A surface that mixes charged, polar and aromatic side chains poses a problem for any binder: it must cover the oily parts while replacing the hydrogen bonds that the polar parts lose with water. The site studied here, spread over helices, strands and loops of a winged helix-turn-helix domain-containing protein from Bacteroidales, was such a surface. The binder was a 113-residue nanobody (VHH). All structures and effects below were computed from predicted interfaces, and none was measured.

Target sequence: MKALTIAENAGRIWRVLEETYTITSTQMMKRLELDDVAMFAAIGWLAREKKIFCCENRGECYISNKRPLDFFSFG

Starting nanobody: EVQLVESGGGVVQPGGSLRLSCVASRIISSLDNIAWYRQTPGNQRDWLATIINEDFKAYADSVKGRFTVSRDNAKNTVYLQMNSLRPEDTALYYCRDNLRGYWGQGTLVTVSS

A model of the two together, with the target as the first chain:
Amino acid sequence: MKALTIAENAGRIWRVLEETYTITSTQMMKRLELDDVAMFAAIGWLAREKKIFCCENRGECYISNKRPLDFFSFG
Amino acid sequence: EVQLVESGGGVVQPGGSLRLSCVASRIISSLDNIAWYRQTPGNQRDWLATIINEDFKAYADSVKGRFTVSRDNAKNTVYLQMNSLRPEDTALYYCRDNLRGYWGQGTLVTVSS
């Protein structure tokens, strides 16, 4: 995968996060029609730029541009 | 063609409570990522709370501990319980299906004496 493609996908992910604030990796992949390799390469790009925060909950990766994510309420 | 309808807004005194409802149409088969926002005149919509999948919930710092999001799948409805309301909570409140991109029309909440 070319570095330009990773940066383009990172931009698409960022624009979704500007409106959703919190979404799962699975939901993002579905919305942008990205496979897991493209998704997580772009997530790595954004994380290196300190633009996103991730946490894992029940096997699902949650992505947010609000930082740091506070304790999640269950139930 | 309306996919989401908010209700429950009104006028309340400071310290009071309101519960907002967001009813989704049948075209929205599941409430997998529903969020609440609010907007004051001349400003962008501010994110408040999100409910994702079974029971993941997230809140903006400004409302954490005062607002609670919940879901009733049988009624295809998401709720925002707002407690300890303050004058700065006065706004037009929207729900959004963040997976599909649908917005509701909004419900007005006014907190004043």
């Amino acid at each position: 995968m070319k570095a330009l493609t990773i940066a383009e996908n990172a931009g698409r992910i960022w624009r979704v996060l500007e409106e959703t604030y919190t979404i799962t990796s699975t939901q993002m992949m579905k919305r942008l029609e990205l496979d897991d390799v493209a998704m997580f390469a772009a997530i790595g790009w954004l994380a290196r730029e300190k633009k996103i925060f991730c946490c894992e909950n029940r096997g699902e990766c949650y992505i947010s541009n609000k930082r740091p994510l506070d304790f999640f309420s269950f139930g | 063609e309306v996919q989401l309808v908010e209700s429950g807004g009104g006028v309340v005194q400071p310290g009071g409570s309101l519960r907002l409802s967001c009813v989704a149409s049948r075209i929205i088969s599941s409430l997998d990522n529903i969020a609440w926002y609010r907007q004051t005149p001349g400003n962008q919509r501010d994110w408040l709370a999100t409910i994702i999948n079974e029971d993941f919930k997230a809140y903006a710092d400004s409302v954490k501990g005062r607002f609670t999001v919940s879901r009733d799948n049988a009624k295809n409805t998401v709720y925002l319980q707002m407690n300890s309301l303050r004058p700065e909570d006065t706004a037009l409140y929207y729900c959004r299906d963040n997976l599909r991109g649908y917005w509701g029309q909004g419900t007005l909440v006014t907190v004043s004496s």

Residues are numbered sequentially along each chain, not by an antibody scheme. Each mutant was built on the running best and compared with it. Substitutions always refer to the binder.

## Mutant 1: F56I

In CDR2, F56 lay against target T22, Y62 and F72. The predicted outcome of F56I for engagement of the target was a loss. The mutant could not be placed reliably on the target and was dropped. Isoleucine is hydrophobic too, but its branched shape probably could not replace a flat ring among aromatic neighbours.

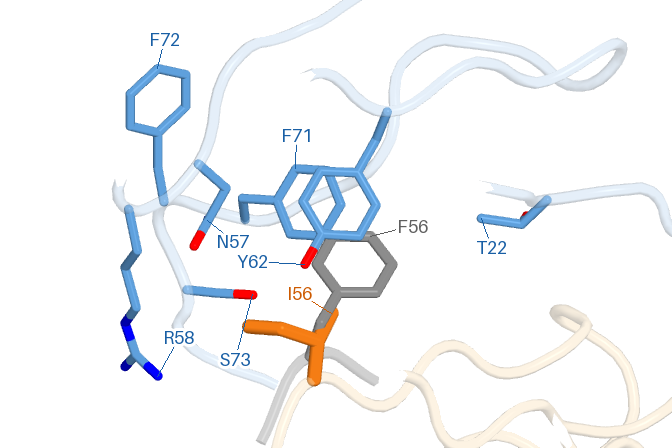
F56I near target T22, Y62 and F72, with the old side chain gray, the new one orange and target residues blue. Each close-up shows one of several predicted models, with close polar atoms joined by dashes; only those that persist from model to model count as bonds in the text.

## Mutant 2: N33L+I52H+D55S

N33 in CDR1 hydrogen-bonded to target Q27 and the backbone of T22. In CDR2, I52 rested on target T22, I23 and Y62, while D55 formed a salt bridge with R58 and touched F74. Once N33L+I52H+D55S was introduced, the nanobody became a weaker binder in the prediction. Its position was uncertain. Leucine cannot make asparagine's side-chain hydrogen bonds, though any of the substitutions could have been responsible.

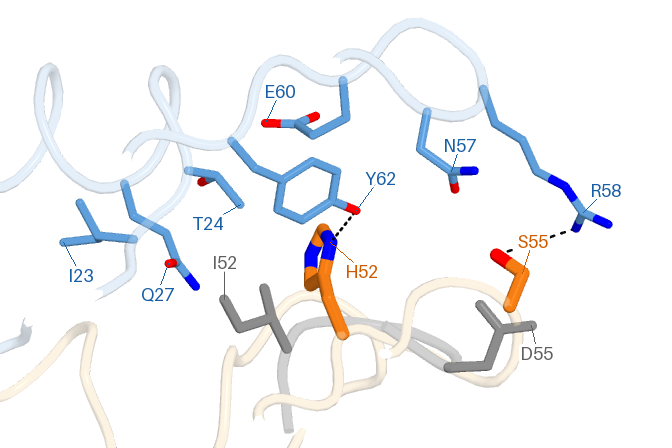
I52H and D55S near target I23, T24, R58 and Y62.

## Mutant 3: D32E

D32 in CDR1 hydrogen-bonded through its backbone to target Q27. The D32E change did not appreciably alter predicted affinity. E32 kept the bond, as expected of a contact that does not use the side chain. Binder W47 lost its contact with target K66, and the starting design remained the running best.

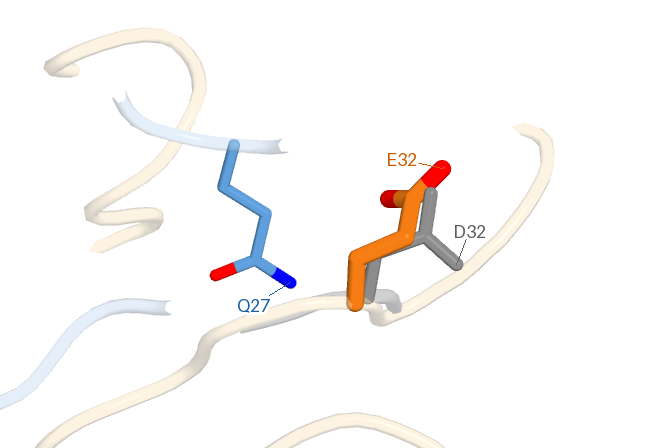
D32E beside target Q27.

## Mutant 4: E54D

The binder was changed by E54D at a CDR2 position with no persistent target contact. What followed for modelled binding was no net effect. D54 found no steady partner either, so shortening the side chain while keeping its charge presumably changed little that the target could sense.

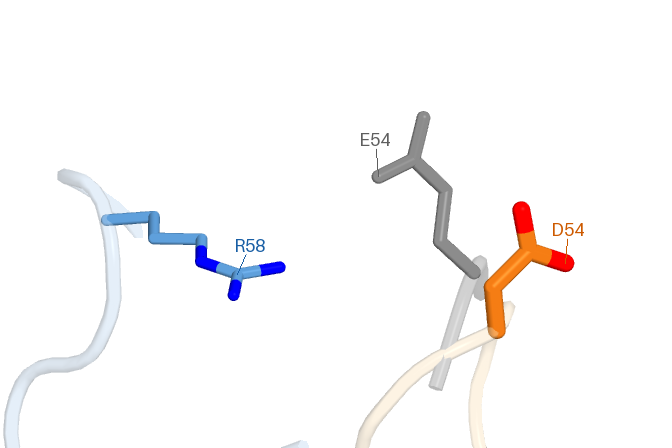
E54D with target R58.

## Mutant 5: D55W+F56Y

D55 paired with target R58 and touched F74, and F56 sat on T22, Y62 and F72. With D55W+F56Y, the binder was likely on par with the running best. W55 leaned on target R58 and hydrogen-bonded to Y62. Y56 hydrogen-bonded to target T22 and contacted T22, Y62, L69, S73 and F74, while framework D61 gained a salt bridge with target R67. These gains may only have offset the lost charge pair and the cost of burying polar groups. The pair was not kept.

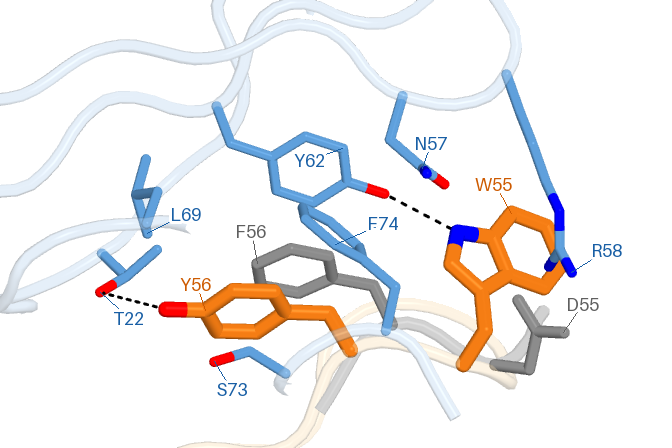
D55W and F56Y among target T22, R58, Y62, L69, S73 and F74.

## Mutant 6: N33Y+L99M

N33 bonded to target T22 and Q27, and L99 in CDR3 lay against Q27. The computed outcome of N33Y+L99M was a large loss. No trustworthy binding arrangement emerged. A tyrosine may be too bulky where asparagine reached the target backbone, but the methionine's share was not tested separately.

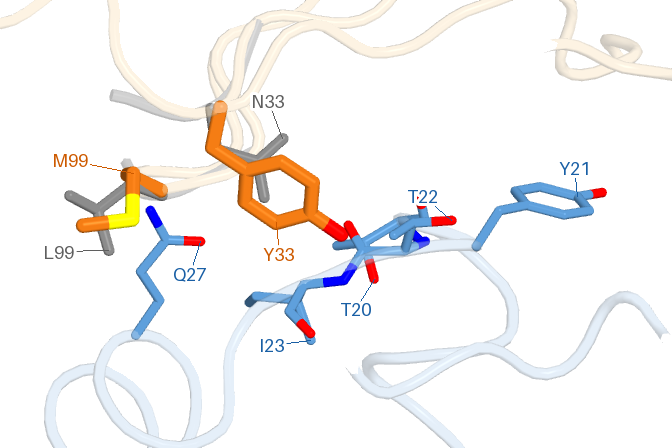
N33Y and L99M laid onto the earlier design's pose, near target T22, I23 and Q27.

## Mutant 7: F56W

This mutant again replaced the ring that met target T22, Y62 and F72. With F56W, the nanobody was predicted to be neither a tighter nor a weaker binder. W56 contacted target T22, N57 and Y62, while binder K57 lost its backbone hydrogen bond to target S73. A larger aromatic thus seemed acceptable where isoleucine was not, but gave no reason to replace phenylalanine.

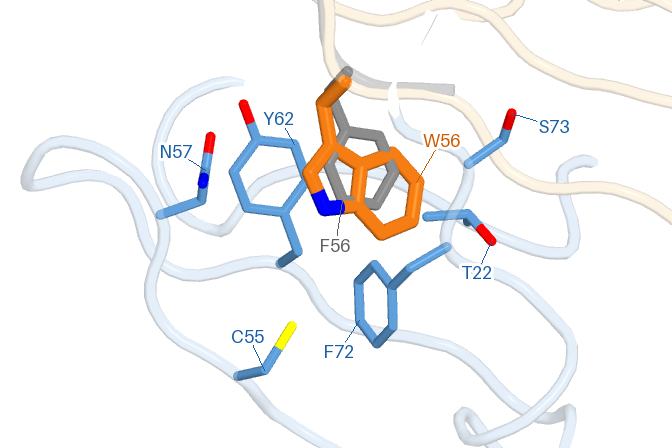
F56W among target T22, N57, Y62 and S73.

## Mutant 8: N53D+K57R+R96K

In CDR2, N53 only grazed target T24, Q27 and Y62, and K57 lay on S73, bonding backbone to backbone. R96 in CDR3 formed a salt bridge with target E19, close to the like charge of R31. Together, N53D+K57R+R96K decreased predicted affinity. The complex was too uncertain to read. Even these conservative swaps add a charge or change hydrogen-bond geometry, and the cause could not be singled out.

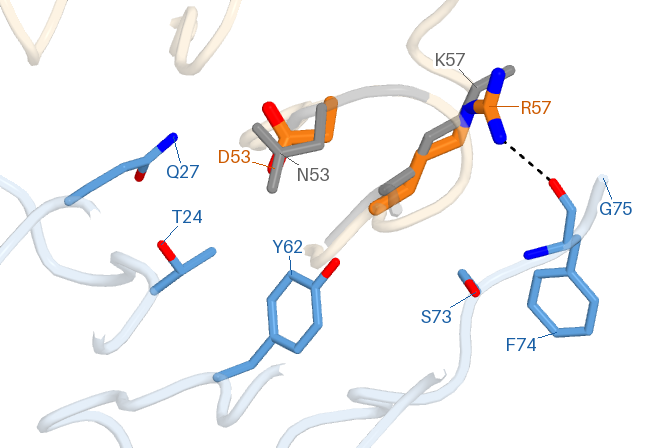
N53D and K57R near target T24, Q27, Y62 and S73.

## Mutant 9: N33Y+D55V+K57T

N33 bonded to target T22 and Q27, D55 met R58 and F74, and K57 met S73. The binder was changed by N33Y+D55V+K57T, and severe impairment of predicted binding followed. Again there was no dependable placement. N33Y was shared with mutant 6, which cast suspicion on it without isolating it.

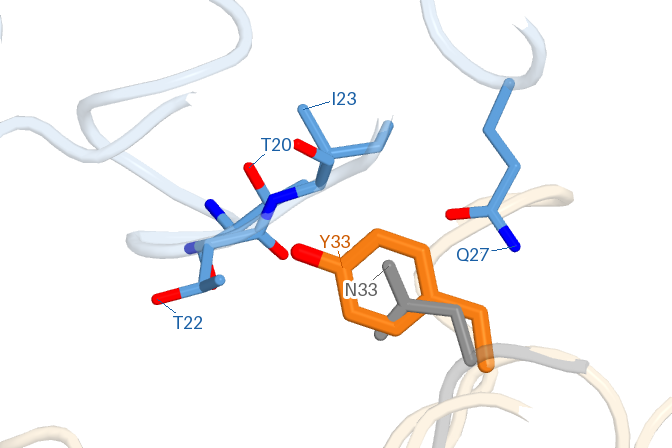
N33Y laid onto the earlier design's pose, near target T20, T22, I23 and Q27.

## Mutant 10: A58Q+R100Y

Binder A58 in CDR2 just brushed target T22, and R100 in CDR3 had no lasting contact. A58Q+R100Y gave what was likely a better binder, and both substitutions were carried forward in the new running best. Q58 hydrogen-bonded to target T22, which alanine's methyl group cannot do, while Y100 made no steady contact. The new bond was the visible explanation, but removing a positive charge might also have helped.

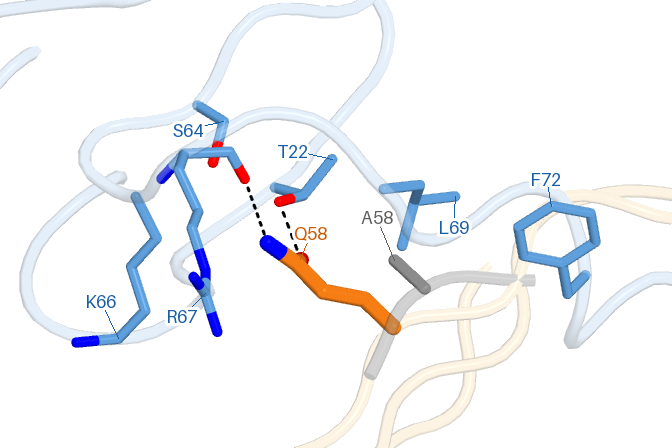
A58Q near target T22, S64, R67 and L69.

## Mutant 11: D55M

D55 still paired with target R58 and touched F74. The predicted outcome of D55M was essentially no change. M55 lay along target R58 and made a backbone-to-backbone hydrogen bond with G75. The salt bridge was apparently replaceable, perhaps because arginine also offers a hydrocarbon stem to pack against. D55 stayed in the running best.

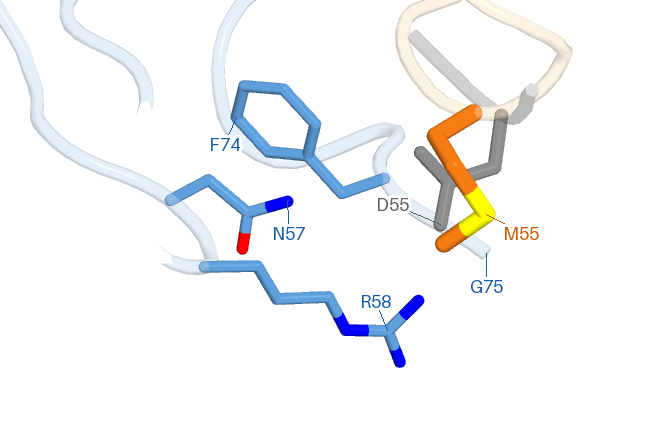
D55M near target R58, F74 and G75.

## Mutant 12: I52P+K57R

In the running best, I52 rested on target T22 and Y62, and K57 only skimmed S73. Once I52P+K57R was introduced, the nanobody became a much weaker binder by prediction. It had no well-defined place on the target. Proline restricts the backbone and may have distorted CDR2, although K57R had also appeared in an earlier losing mutant.

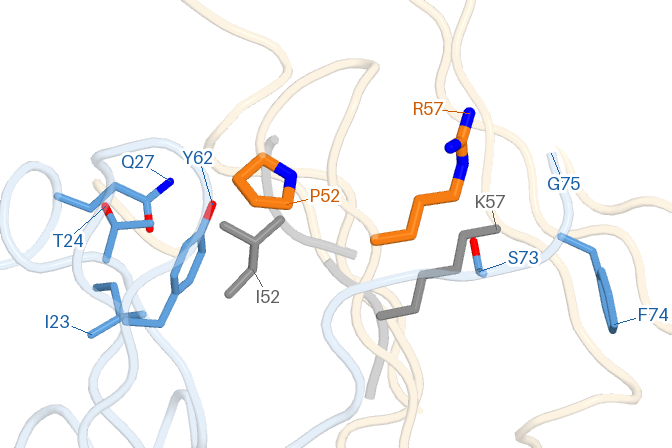
I52P and K57R near target I23, T24, Y62 and S73.

## Mutant 13: I52V+D55H+G101P

I52 contacted target T22 and Y62, D55 met R58 and F74, and G101 in CDR3 had no stable partner. The I52V+D55H+G101P change increased predicted affinity, and the mutant became the running best.

V52 kept the packing and added a backbone hydrogen bond to target Q27. H55 lay on target R58 and bonded backbone to backbone with G75. P101 packed against target R31, and binder N53 settled onto target Y62. Valine may have let CDR2 sit closer, and proline may have stiffened CDR3. M55 had made the same contacts as H55 without a gain, which hinted at the other positions, but no substitution was isolated.

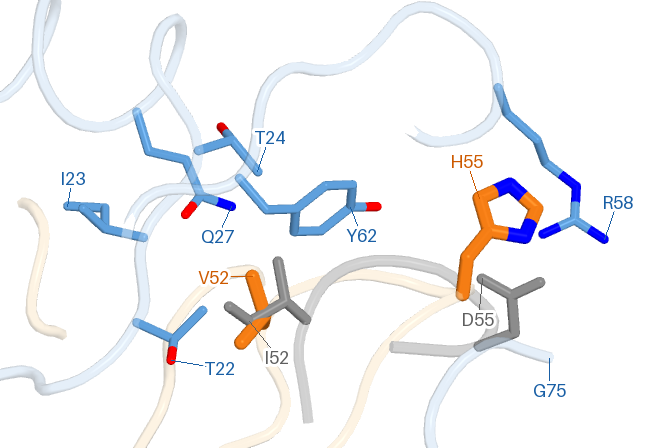
I52V and D55H among target T22, Q27, R58, Y62 and G75.

## Mutant 14: L99I

The binder was changed by L99I, where leucine had rested on target Q27. What followed for predicted binding was enhancement, and I99 was carried forward. It kept the contact with target Q27 and also reached K30. Moving the branch nearer the backbone probably gave a better fit against the hydrocarbon portions of these helix side chains.

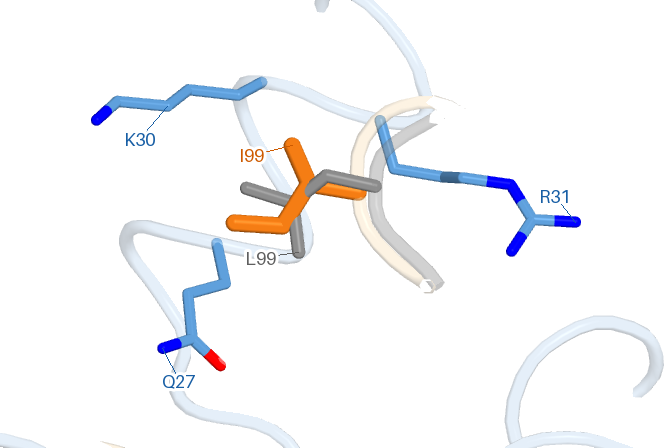
L99I beside target Q27, K30 and R31.

## Mutant 15: V52Y+N53K

V52 sat on target T22 and Y62 with a backbone bond to Q27, and N53 both touched and hydrogen-bonded to Y62. V52Y+N53K gave what was likely a far poorer binder than the running best.

Y52 contacted target T22, I23, T24 and Y62, hydrogen-bonding to T22 and the I23 backbone, but K53 had no steady partner. Binder D32 and T50 gained contacts. However, binder N33 lost its bond to the target T22 backbone, F56 left T22, and H55 left R58. The large ring may have made its own contacts by displacing its neighbours, though the lysine could also have been costly.

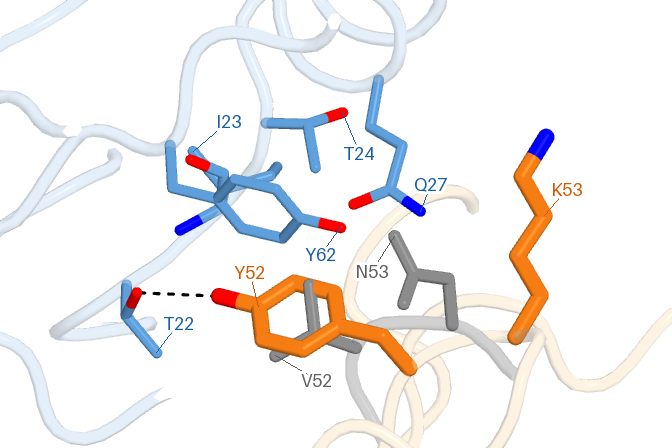
V52Y and N53K near target T22, I23, T24, Q27 and Y62.

## Mutant 16: F56P

F56 now covered target T22, Y62, S73 and F74. The modelled outcome of F56P was a large loss. P56 touched only target Y62 and F71. Binder D32 and N53 gained bonds to target Q27, but V52 lost its own, N53 stopped packing on Y62, and H55 came off R58. Removing the aromatic ring and constraining the backbone probably unsettled much of CDR2.

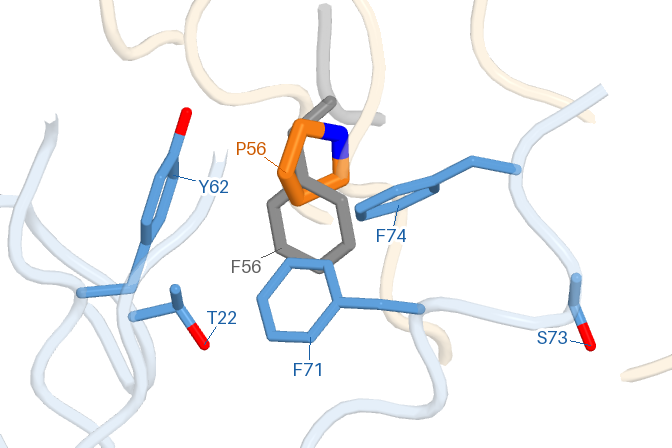
F56P near target T22, Y62, F71, S73 and F74.

## Mutant 17: N33L+Q58N+I99Y

N33 bonded to target T22 and Q27, Q58 bonded to T22, and I99 lay on Q27 and K30. With N33L+Q58N+I99Y, the nanobody was predicted to become a far weaker binder. Its placement was unreliable. Leucine removed a polar group, asparagine shortened the reach towards target T22, and tyrosine added bulk by the helix. Any of these could have contributed.

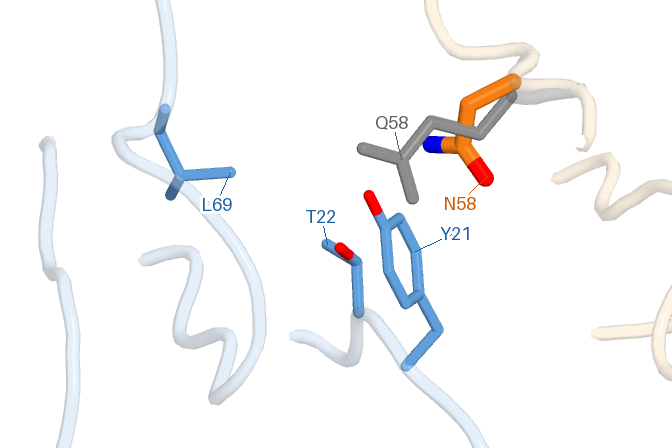
Q58N laid onto the earlier design's pose, near target Y21, T22 and L69.

## The resulting design

The best design overall was mutant 14, carrying I52V+D55H+A58Q+L99I+R100Y+G101P. It was predicted to bind far better than the start, with moderate confidence in the modelled interface.

Final sequence: EVQLVESGGGVVQPGGSLRLSCVASRIISSLDNIAWYRQTPGNQRDWLATIVNEHFKQYADSVKGRFTVSRDNAKNTVYLQMNSLRPEDTALYYCRDNIYPYWGQGTLVTVSS

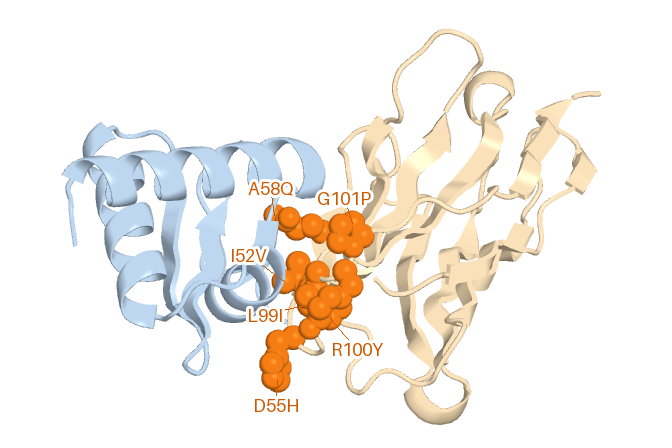
The whole final complex, with the target pale blue, the binder pale orange and side chains that differ from the start as orange spheres.

## What the target wanted

The predictions favored a binder that closely surrounded target T22 and Y62. That meant an aromatic ring at binder position 56, a compact hydrophobic residue such as valine at 52, and amides able to hydrogen-bond at 33, 53 and 58. Position 55 did not need a negative charge, since larger neutral side chains could lie along target R58.

On the helical side, the predictions favored isoleucine at binder position 99 against target Q27 and K30, the only gain traced to a single substitution. Binder N98 met target T20 and R31, P101 packed on R31, and R96 paired with E19. Framework Y37, W47 and D61 met target E19, Y21 and R67 respectively, but were never varied. Conservative changes at binder positions 32 and 54 made little difference.

The clearest thing to avoid was losing the aromatic ring at 56. Every mutant that replaced N33 or K57, or put proline, histidine or tyrosine at 52, also fared worse, although always alongside other substitutions. Extra contacts from a larger side chain were not enough, and the predictions favored additions that left the neighbouring packing and hydrogen bonds in place.